Changing a nanobody against ribosomal protein eL30

The target is large ribosomal subunit protein eL30 from Thermoprotei: MSSKTVSLDDEIRLLIKTGKVIIGAKRAVRALKIGKAKGVVIADKIPPWIEGDVLYYAKLGGVKVIRYGKTSYELGTTCGKPFPISTIAILDPGESRLLEEGE

The starting nanobody, numbered sequentially along its chain, is: QVQLQESGGGLVQAGGSLRLSCAASGSISSFNFMGWYRQAPGKEREFVAGIYGGSYILYADSVKGRFTISRDNDTVYLQMNSLKPEDTAVYYCAAVLKIGGGDGDYKVYWGQGTQVTVSS

Computed backbone of the complex, before any changes:
């Protein structure tokens, strides 16, 4: 059955296509620290020190944290990259609705 | 210095099978990823199948149950069964080395592509 419901993977693909992002934990945390990030996506089962840094700086900046729910391997493939991605900082959501929930 | 060479593409009738191969050459360390992407005319390149590390395998939903990826050292294979016209694309081999300790410190190598055409 065809559906108009947009999955999280589809929202992330739209983010990559139409928005502006920073890929990579170190660079994403830096974007959070300096207030450039409007949101952040994190993969499941990432290193605790990466998750801790992301959550801490996202809280300080009032930035939405989106939990992907799948591994960094799956997040990498959704982003069209042949390497694992743990963290994506969102600078501009473009046409993606990832930042619209409750905000 | 690393070069990837795909082979095994061609024309096949719907329901048929093809086996793609990709061999890496050059002075190289063991790759952290080898896999396959494809690009149909007018479409973006999309993931097909990949092997991460030694044994973590992912397939695109559209090919699960029909395609099988395998790897022998620096050669990766894609067995494509029950082919459909919508599988028509240029298939690209990809290989990735981790080049540093940081997240995102990867070097990506791409093959030149091999054409797969599935006629109805």
């Amino acid at each position: 059955m065809s559906s108009k419901t947009v999955s999280l993977d589809d929202e992330i693909r739209l983010l990559i296509k139409t928005g502006k992002v920073i890929i990579g934990a170190k660079r994403a945390v830096r974007a959070l620290k300096i207030g450039k990030a409007k949101g952040v996506v994190i993969a499941d089962k990432i290193p605790p020190w990466i998750e801790g840094d992301v959550l801490y700086y996202a809280k300080l900046g009032g930035v939405k944290v989106i939990r992907y729910g799948k591994t960094s391997y799956e997040l990498g493939t959704t982003c069209g990259k042949p390497f694992p991605i743990s963290t994506i900082a969102i600078l501009d959501p473009g046409e993606s609705r990832l930042l619209e929930e409750g905000e | 210095q690393v070069q990837l060479q795909e082979s095994g593409g061609g024309l096949v009738q719907a329901g048929g099978s093809l086996r793609l191969s990709c061999a890496a050459s050059g002075s190289i360390s063991s790759f952290n990823f080898m896999g396959w992407y494809r690009q149909a005319p007018g479409k973006e390149r999309e993931f097909v199948a990949g092997i991460y590390g030694g044994s973590y395998i992912l397939y695109a939903d559209s090919v699960k149950g029909r395609f099988t990826i395998s790897r022998d050292n620096d050669t990766v294979y894609l067995q494509m069964n029950s082919l459909k016209p919508e599988d028509t694309a240029v298939y690209y081999c990809a290989a990735v080395l981790k080049i540093g300790g940081g997240d995102g410190d990867y070097k990506v190598y791409w093959g030149q592509g091999t054409q797969v055409t599935v006629s109805s």

All structures here are computed, and every verdict on binding comes from those models rather than from measurement.

Variant 1. The binder's L97, in CDR3, makes no lasting contact with the target. What does L97→R do?

Result: The change is predicted to be harmless. Arginine also stays clear of the target, which probably explains the tie. The starting sequence remains the working design.

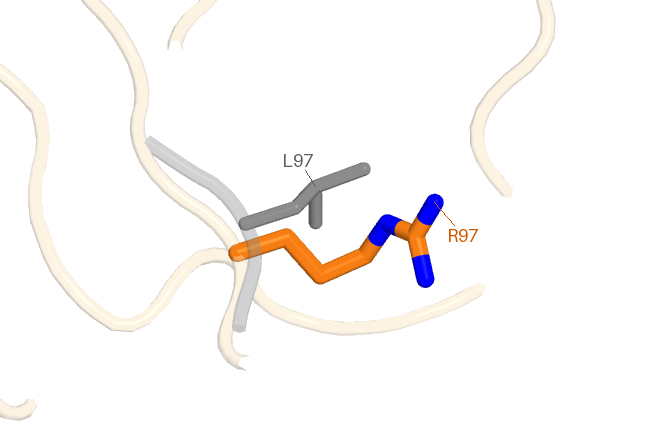
L97→R, with no target residue near enough to draw; close-ups show old side chains in gray, new ones in orange and target residues in blue. Throughout, dashed lines are the polar contacts of just the one model drawn; the text follows the consensus of the predictions, so the two can differ.

Variant 2. In CDR1, the binder's F33 rests against P82, in a target loop. How does F33→S fare?

Result: It is predicted to be helpful and joins the working design. Serine only grazes P82, and the binder's Y52 loses its contact with target T77. The contacts do not explain the gain, though the ring may have crowded the loop.

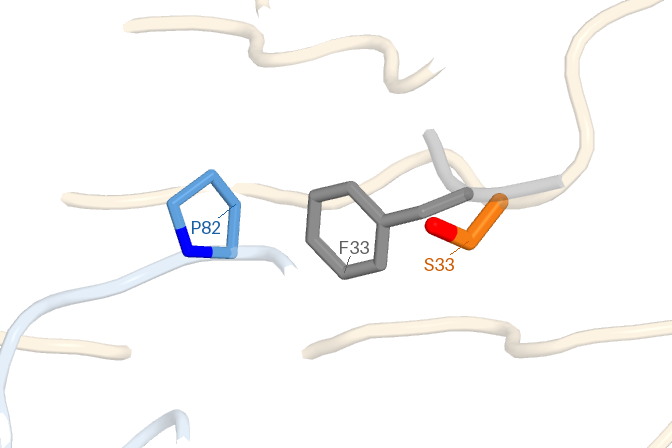
F33→S beside target P82.

Variant 3. The binder's G53, in CDR2, is out of contact, while V96, in CDR3, lies against target P82. What follows from G53→R with V96→A?

Result: The pair is predicted to be helpful, and both are kept. R53 only brushes target Y73, but A96 meets both P82 and F83. The binder's S33 now hydrogen-bonds to the P82 backbone, A94 reaches P82 as W110 leaves it, and D103 bonds to the backbone of target S86. A smaller residue at 96 may let the target loop settle closer, although neither change is tested alone.

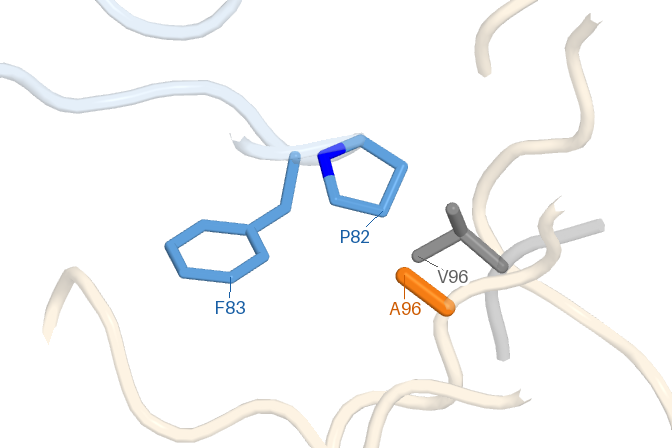
V96→A with target P82 and F83.

Variant 4. The binder's S33 bonds to the target's P82 backbone, L58 in CDR2 lies against helix residues Y73 and E74, and Y106 in CDR3 covers F83 and P84. What about S33→P, L58→F and Y106→F together?

Result: This set is predicted to be very harmful and is dropped. The model finds no reliable placement for the binder, so new contacts cannot be read. Proline lacks serine's hydroxyl and constrains the backbone, making it a plausible but unproven cause.

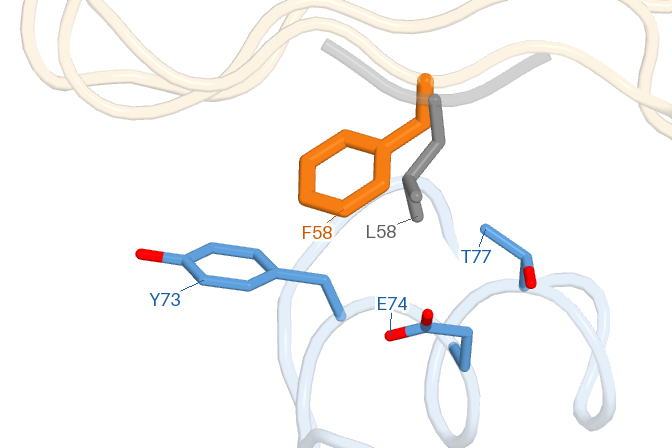
L58→F overlaid on the earlier design's pose, with target Y73, E74 and T77.

Variant 5. The binder's I99, in CDR3, has no regular partner on the target. Does I99→L matter?

Result: The swap is predicted to be harmless, and I99 stays. Leucine is similarly hydrophobic and also makes no contact, so the interface probably sees little difference.

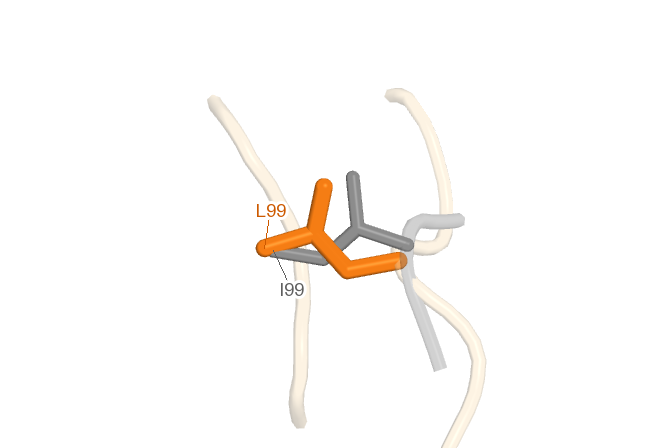
I99→L, with no target residue within drawing range.

Variant 6. The binder's S55, in CDR2, and G101 and G102, in CDR3, hold no contact with the target. What comes of S55→G, G101→D and G102→D?

Result: Together they are predicted to be helpful, and all enter the working design. G55 remains out of contact. D101 forms a salt bridge with target K26. D102 nestles against target G24, K26 and R27, hydrogen-bonds to the backbone of A25, K26 and R27, and forms a salt bridge with R27. Carboxylates suit the start of a helix, where backbone NH groups lack partners, and this one also bears positive side chains. That likely outweighs the contacts given up by the binder's D103 and Y106, though no change is isolated.

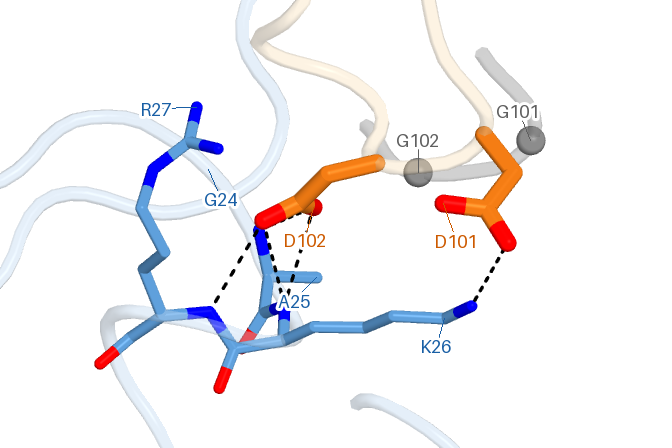
G101→D and G102→D with target G24, A25, K26 and R27.

Variant 7. The binder's Y52, in CDR2, lies against target Y73 and P84. In CDR3, A95 skims P82, and D103 hydrogen-bonds to S86 and the A25 backbone. How do Y52→L, A95→L and D103→H fare?

Result: The combination is predicted to be severely harmful and is set aside. No trustworthy binding arrangement emerges. Losing an aromatic ring, adding bulk near P82 and removing a carboxylate could each contribute.

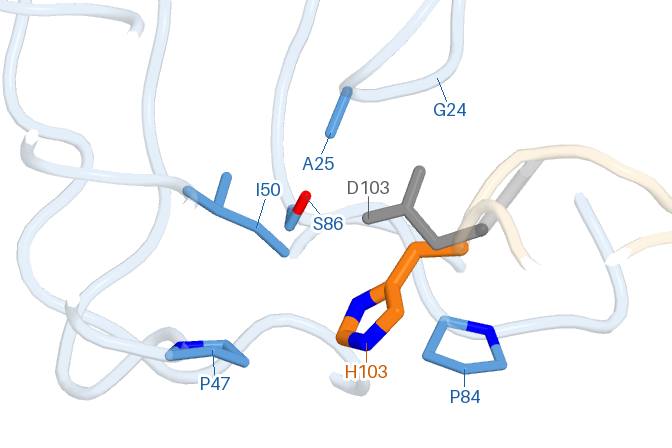
D103→H with target G24, A25, P47, I50, P84 and S86.

Variant 8. The binder's Y56, in CDR2, leans on target Y73, D101 pairs with K26, and D102 holds the G24 to R27 stretch. What is the effect of Y56→N, D101→N and D102→E?

Result: They are predicted to be harmful, and none is kept. N56 still touches Y73 and adds a hydrogen bond, but neutral N101 loses K26. E102 retains the backbone bonds without the R27 salt bridge. Weaker charge pairing is a likely cause, with glutamate perhaps too long to serve both roles, but the lost ring may also count.

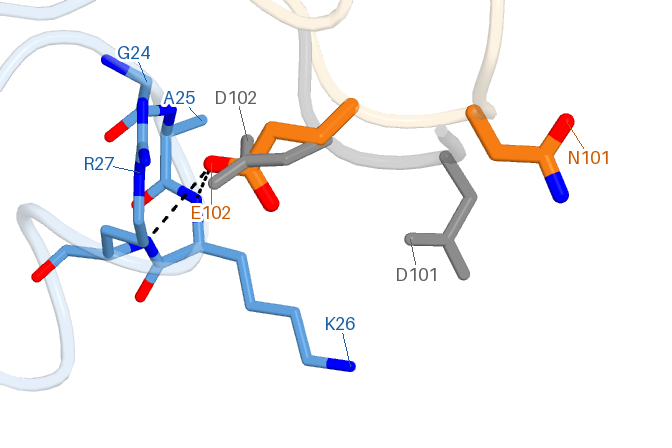
D101→N and D102→E beside target G24 through R27.

Variant 9. The binder's A96 sits against target P82 and F83. What happens with A96→N?

Result: This single change is predicted to be very harmful, so alanine stays. Asparagine bonds to the P82 backbone but gives up the nonpolar contacts, and the binder's framework Y37 loses its bond to the target's K81 backbone. A larger, polar group apparently fits poorly against these rings, even with a hydrogen bond to offer.

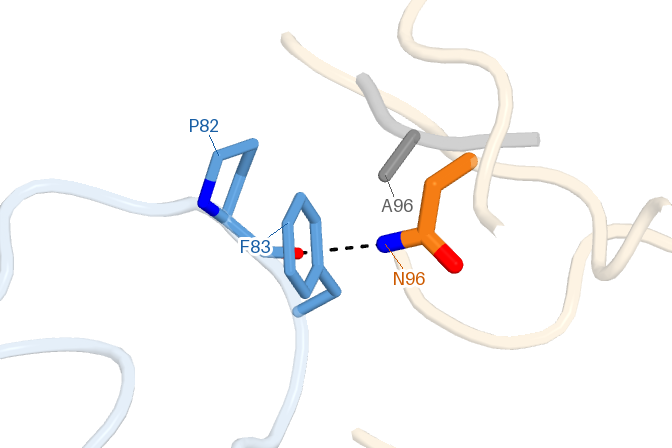
A96→N with target P82 and F83.

Variant 10. The binder's Y56 contacts target Y73, and D102 binds the helix start and R27. Where do Y56→L and D102→G lead?

Result: The pair is predicted to be harmful and is discarded. L56 keeps touching Y73, whereas G102 makes no contact. The salt bridges from binder D101 to target K26 and binder D105 to target R27 also vanish. This suggests that D102 positions its acidic neighbours, although a cost from L56 cannot be excluded.

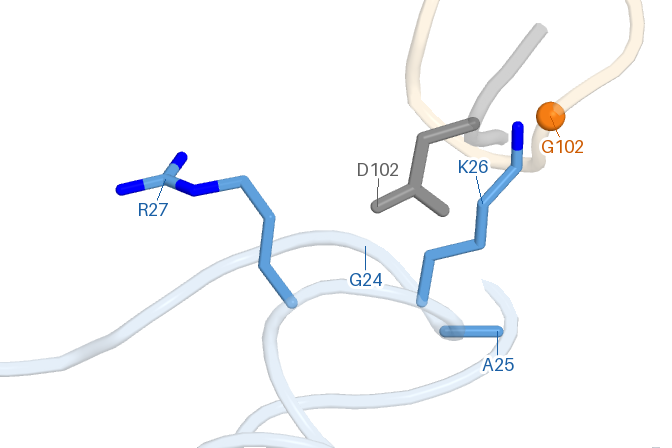
D102→G beside target G24, A25, K26 and R27.

Variant 11. At the base of CDR3, the binder's A94 touches target P82. What does A94→V do?

Result: Valine is predicted to be harmless, and the working design keeps alanine. V94 still meets P82, while the binder's Y37 loses its bond to the target's K81 backbone. There seems to be room for a little more nonpolar bulk here. The tie also suggests that losing this bond does not by itself explain variant 9.

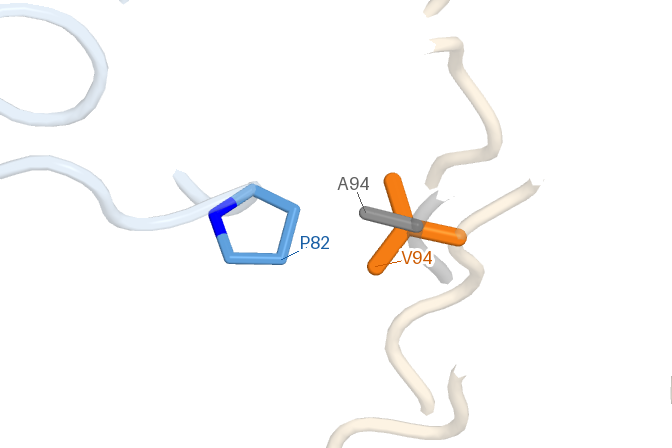
A94→V next to target P82.

Variant 12. The binder's S33 hydrogen-bonds to the backbone of target P82. How does S33→G compare?

Result: Glycine is predicted to be harmful and is not adopted. It scarcely reaches P82 and has no hydroxyl for the bond, and the binder's D102 sits less closely against target R27. Smallness alone therefore seems insufficient at 33.

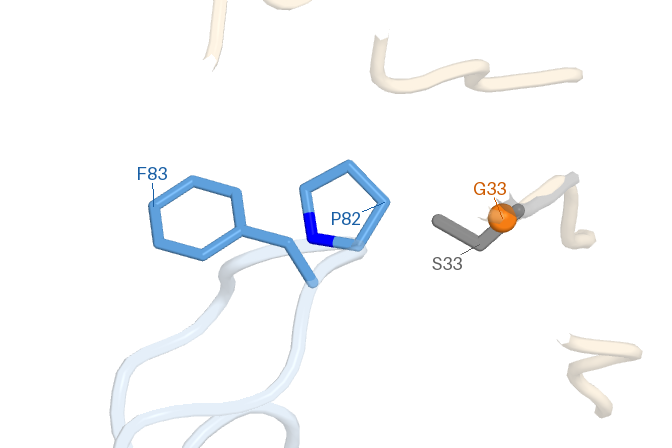
S33→G with target P82 and F83.

Variant 13. In CDR3, the binder's D105 forms a salt bridge with target R27, and Y106 rests on F83. What follows from D105→N and Y106→G?

Result: These changes are predicted to be strongly harmful, and both are rejected. N105 bonds to the backbone of target I23 instead, G106 hardly meets F83, and the binder's D102 loses its salt bridge with R27 too. Giving up charge pairing and aromatic contact together probably explains the size of the drop, in unknown shares.

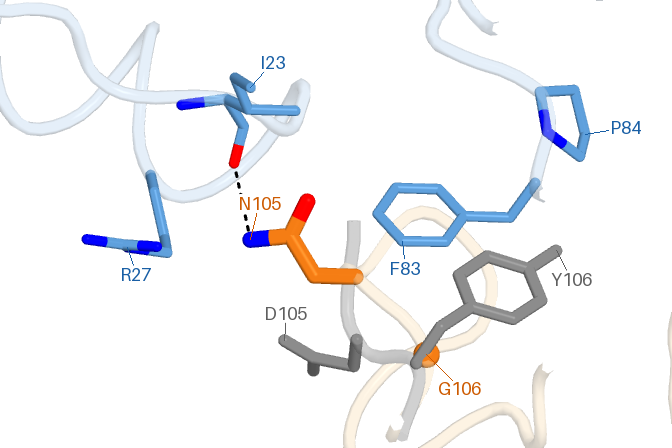
D105→N and Y106→G with target I23, R27, F83 and P84.

Variant 14. The binder's Y56 lies against target Y73, and V108, in CDR3, against P82 and F83. What about Y56→N with V108→L?

Result: The variant is predicted to be harmful and goes no further. N56 touches and hydrogen-bonds to Y73, and L108 keeps valine's partners, but the binder's D101 parts from target K26. The local contacts give no clear reason. Every replacement of Y56 so far accompanies a decline, though always alongside other changes.

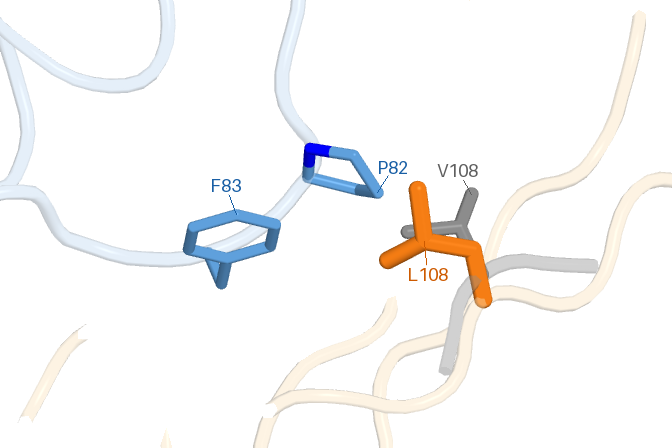
V108→L with target P82 and F83.

Variant 15. The binder's L58 contacts target Y73 and E74, D102 binds the helix start, and G104, in CDR3, lightly brushes I23, G24, R27 and F83. How do L58→F, D102→W and G104→S fare?

Result: The set is predicted to be very harmful and is left behind. F58 keeps leucine's partners, and S104 meets target G24. W102 lies against target A25, K26 and W49 without aspartate's hydrogen bonds or salt bridge. The binder's D101 loses K26, and A96 loses P82 and F83. The bulky ring may shift CDR3, though the other changes could share responsibility.

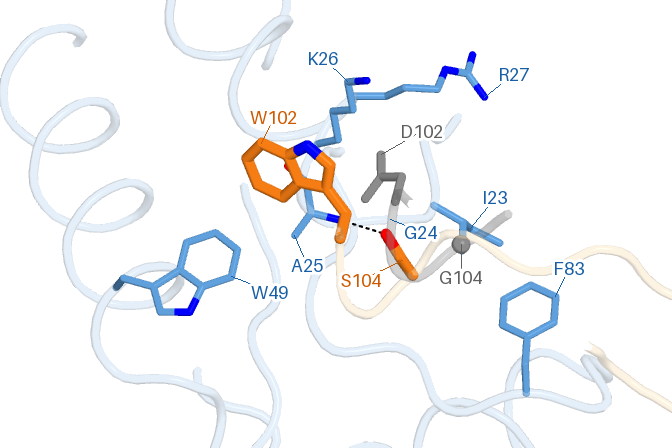
D102→W and G104→S with target I23 through R27, W49 and F83.

Variant 16. The binder's Y52 spans target Y73 and P84, while V108 touches P82 and F83. What comes of Y52→M and V108→M?

Result: The two methionines are predicted to be highly harmful, and neither is retained. M52 keeps Y73 but loses P84, M108 additionally reaches target K81, and the binder's D101 loses its salt bridge with K26. A flexible chain may be a poor substitute for a ring that links the target's helix and loop, but position 52 is not tested alone.

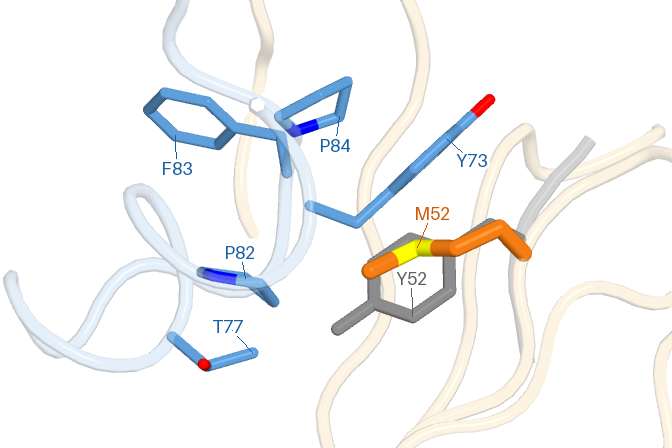
Y52→M with target Y73, T77, P82, F83 and P84.

Variant 17. The binder's D102 holds the target's G24 to R27 stretch, G104 skims that region, and Y106 meets F83. What is the effect of D102→S, G104→I and Y106→F?

Result: The trio is predicted to be harmful, leaving the working design unchanged. I104 fits against target I23, G24 and F83, and F106 keeps F83. However, S102 falls out of contact, and the salt bridges of binder D101 and D105 disappear, as in variant 10. The added nonpolar contact apparently cannot replace the acidic network.

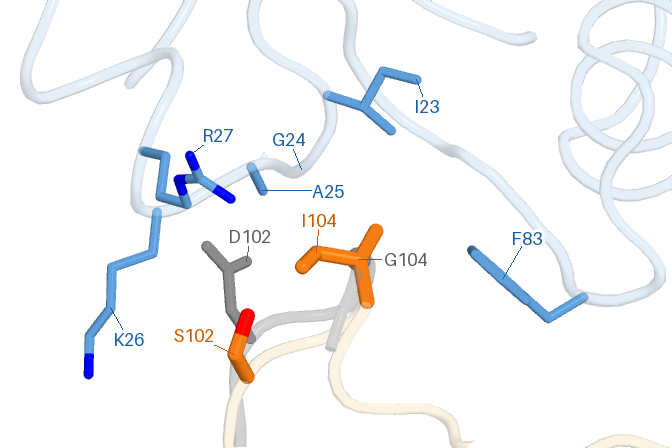
D102→S and G104→I with target I23 through R27 and F83.

Variant 18. The binder's S33 bonds to the target's P82 backbone, and Y106 lies on F83. How do S33→L and Y106→F turn out?

Result: This pair is predicted to be harmful and is not carried forward. F106 still meets F83. L33 contacts P82 and F83 but cannot make serine's bond, and the binder's A96 loses both of those partners. Leucine may crowd it out, which would fit the advantage of serine over phenylalanine in variant 2, although Y106→F could contribute.

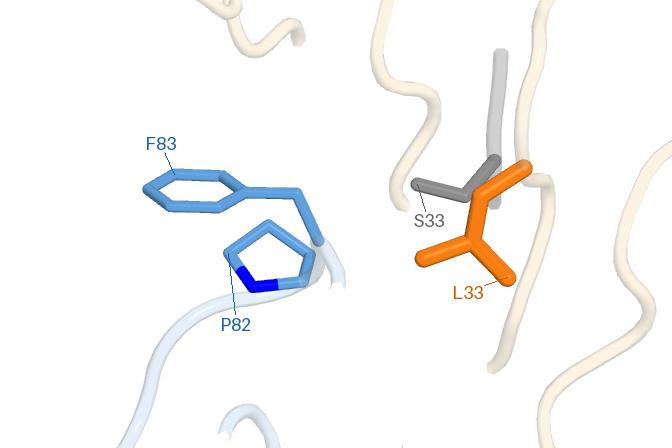
S33→L beside target P82 and F83.

The best design overall is variant 6, which carries F33→S, G53→R, S55→G, V96→A, G101→D and G102→D. It is predicted to bind far better than the starting nanobody, with moderate confidence in the modelled interface.

Its sequence is: QVQLQESGGGLVQAGGSLRLSCAASGSISSFNSMGWYRQAPGKEREFVAGIYRGGYILYADSVKGRFTISRDNDTVYLQMNSLKPEDTAVYYCAAALKIGDDDGDYKVYWGQGTQVTVSS

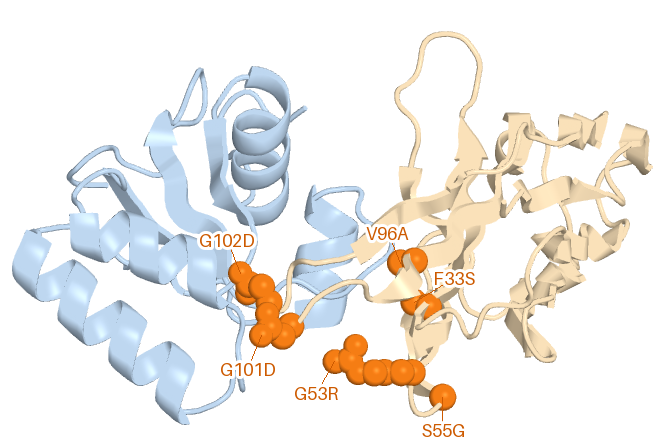
The final complex, with the target in pale blue, the binder in pale orange and side chains that differ from the start as orange spheres.

At the target's G24 to R27 stretch, the predictions favor a cluster of aspartates from CDR3. The binder's D102 engages the helix backbone and R27, D101 pairs with K26, D105 pairs with R27, and D103 bonds to A25 and S86. Every variant that removes one of these fares worse, even with glutamate at 102, though each includes other changes.

Around the target's K81 to P84 loop, the predictions favor small binder residues close in: serine at 33 for its backbone bond, alanine at 96, and alanine or valine at 94. The binder's Y37, Y106 and V108 supply the surrounding aromatic and nonpolar contact. Along the target's Y73 to T77 helix, they favor keeping the binder's F47, Y52, Y56 and L58, although these are never tested singly. The binder's E44 adds a modelled salt bridge with target K17.

The changes tried at binder positions 97 and 99, away from the target, make little difference. The predictions argue against bulk or glycine at 33, asparagine at 96, and trading the acidic cluster for extra nonpolar contact.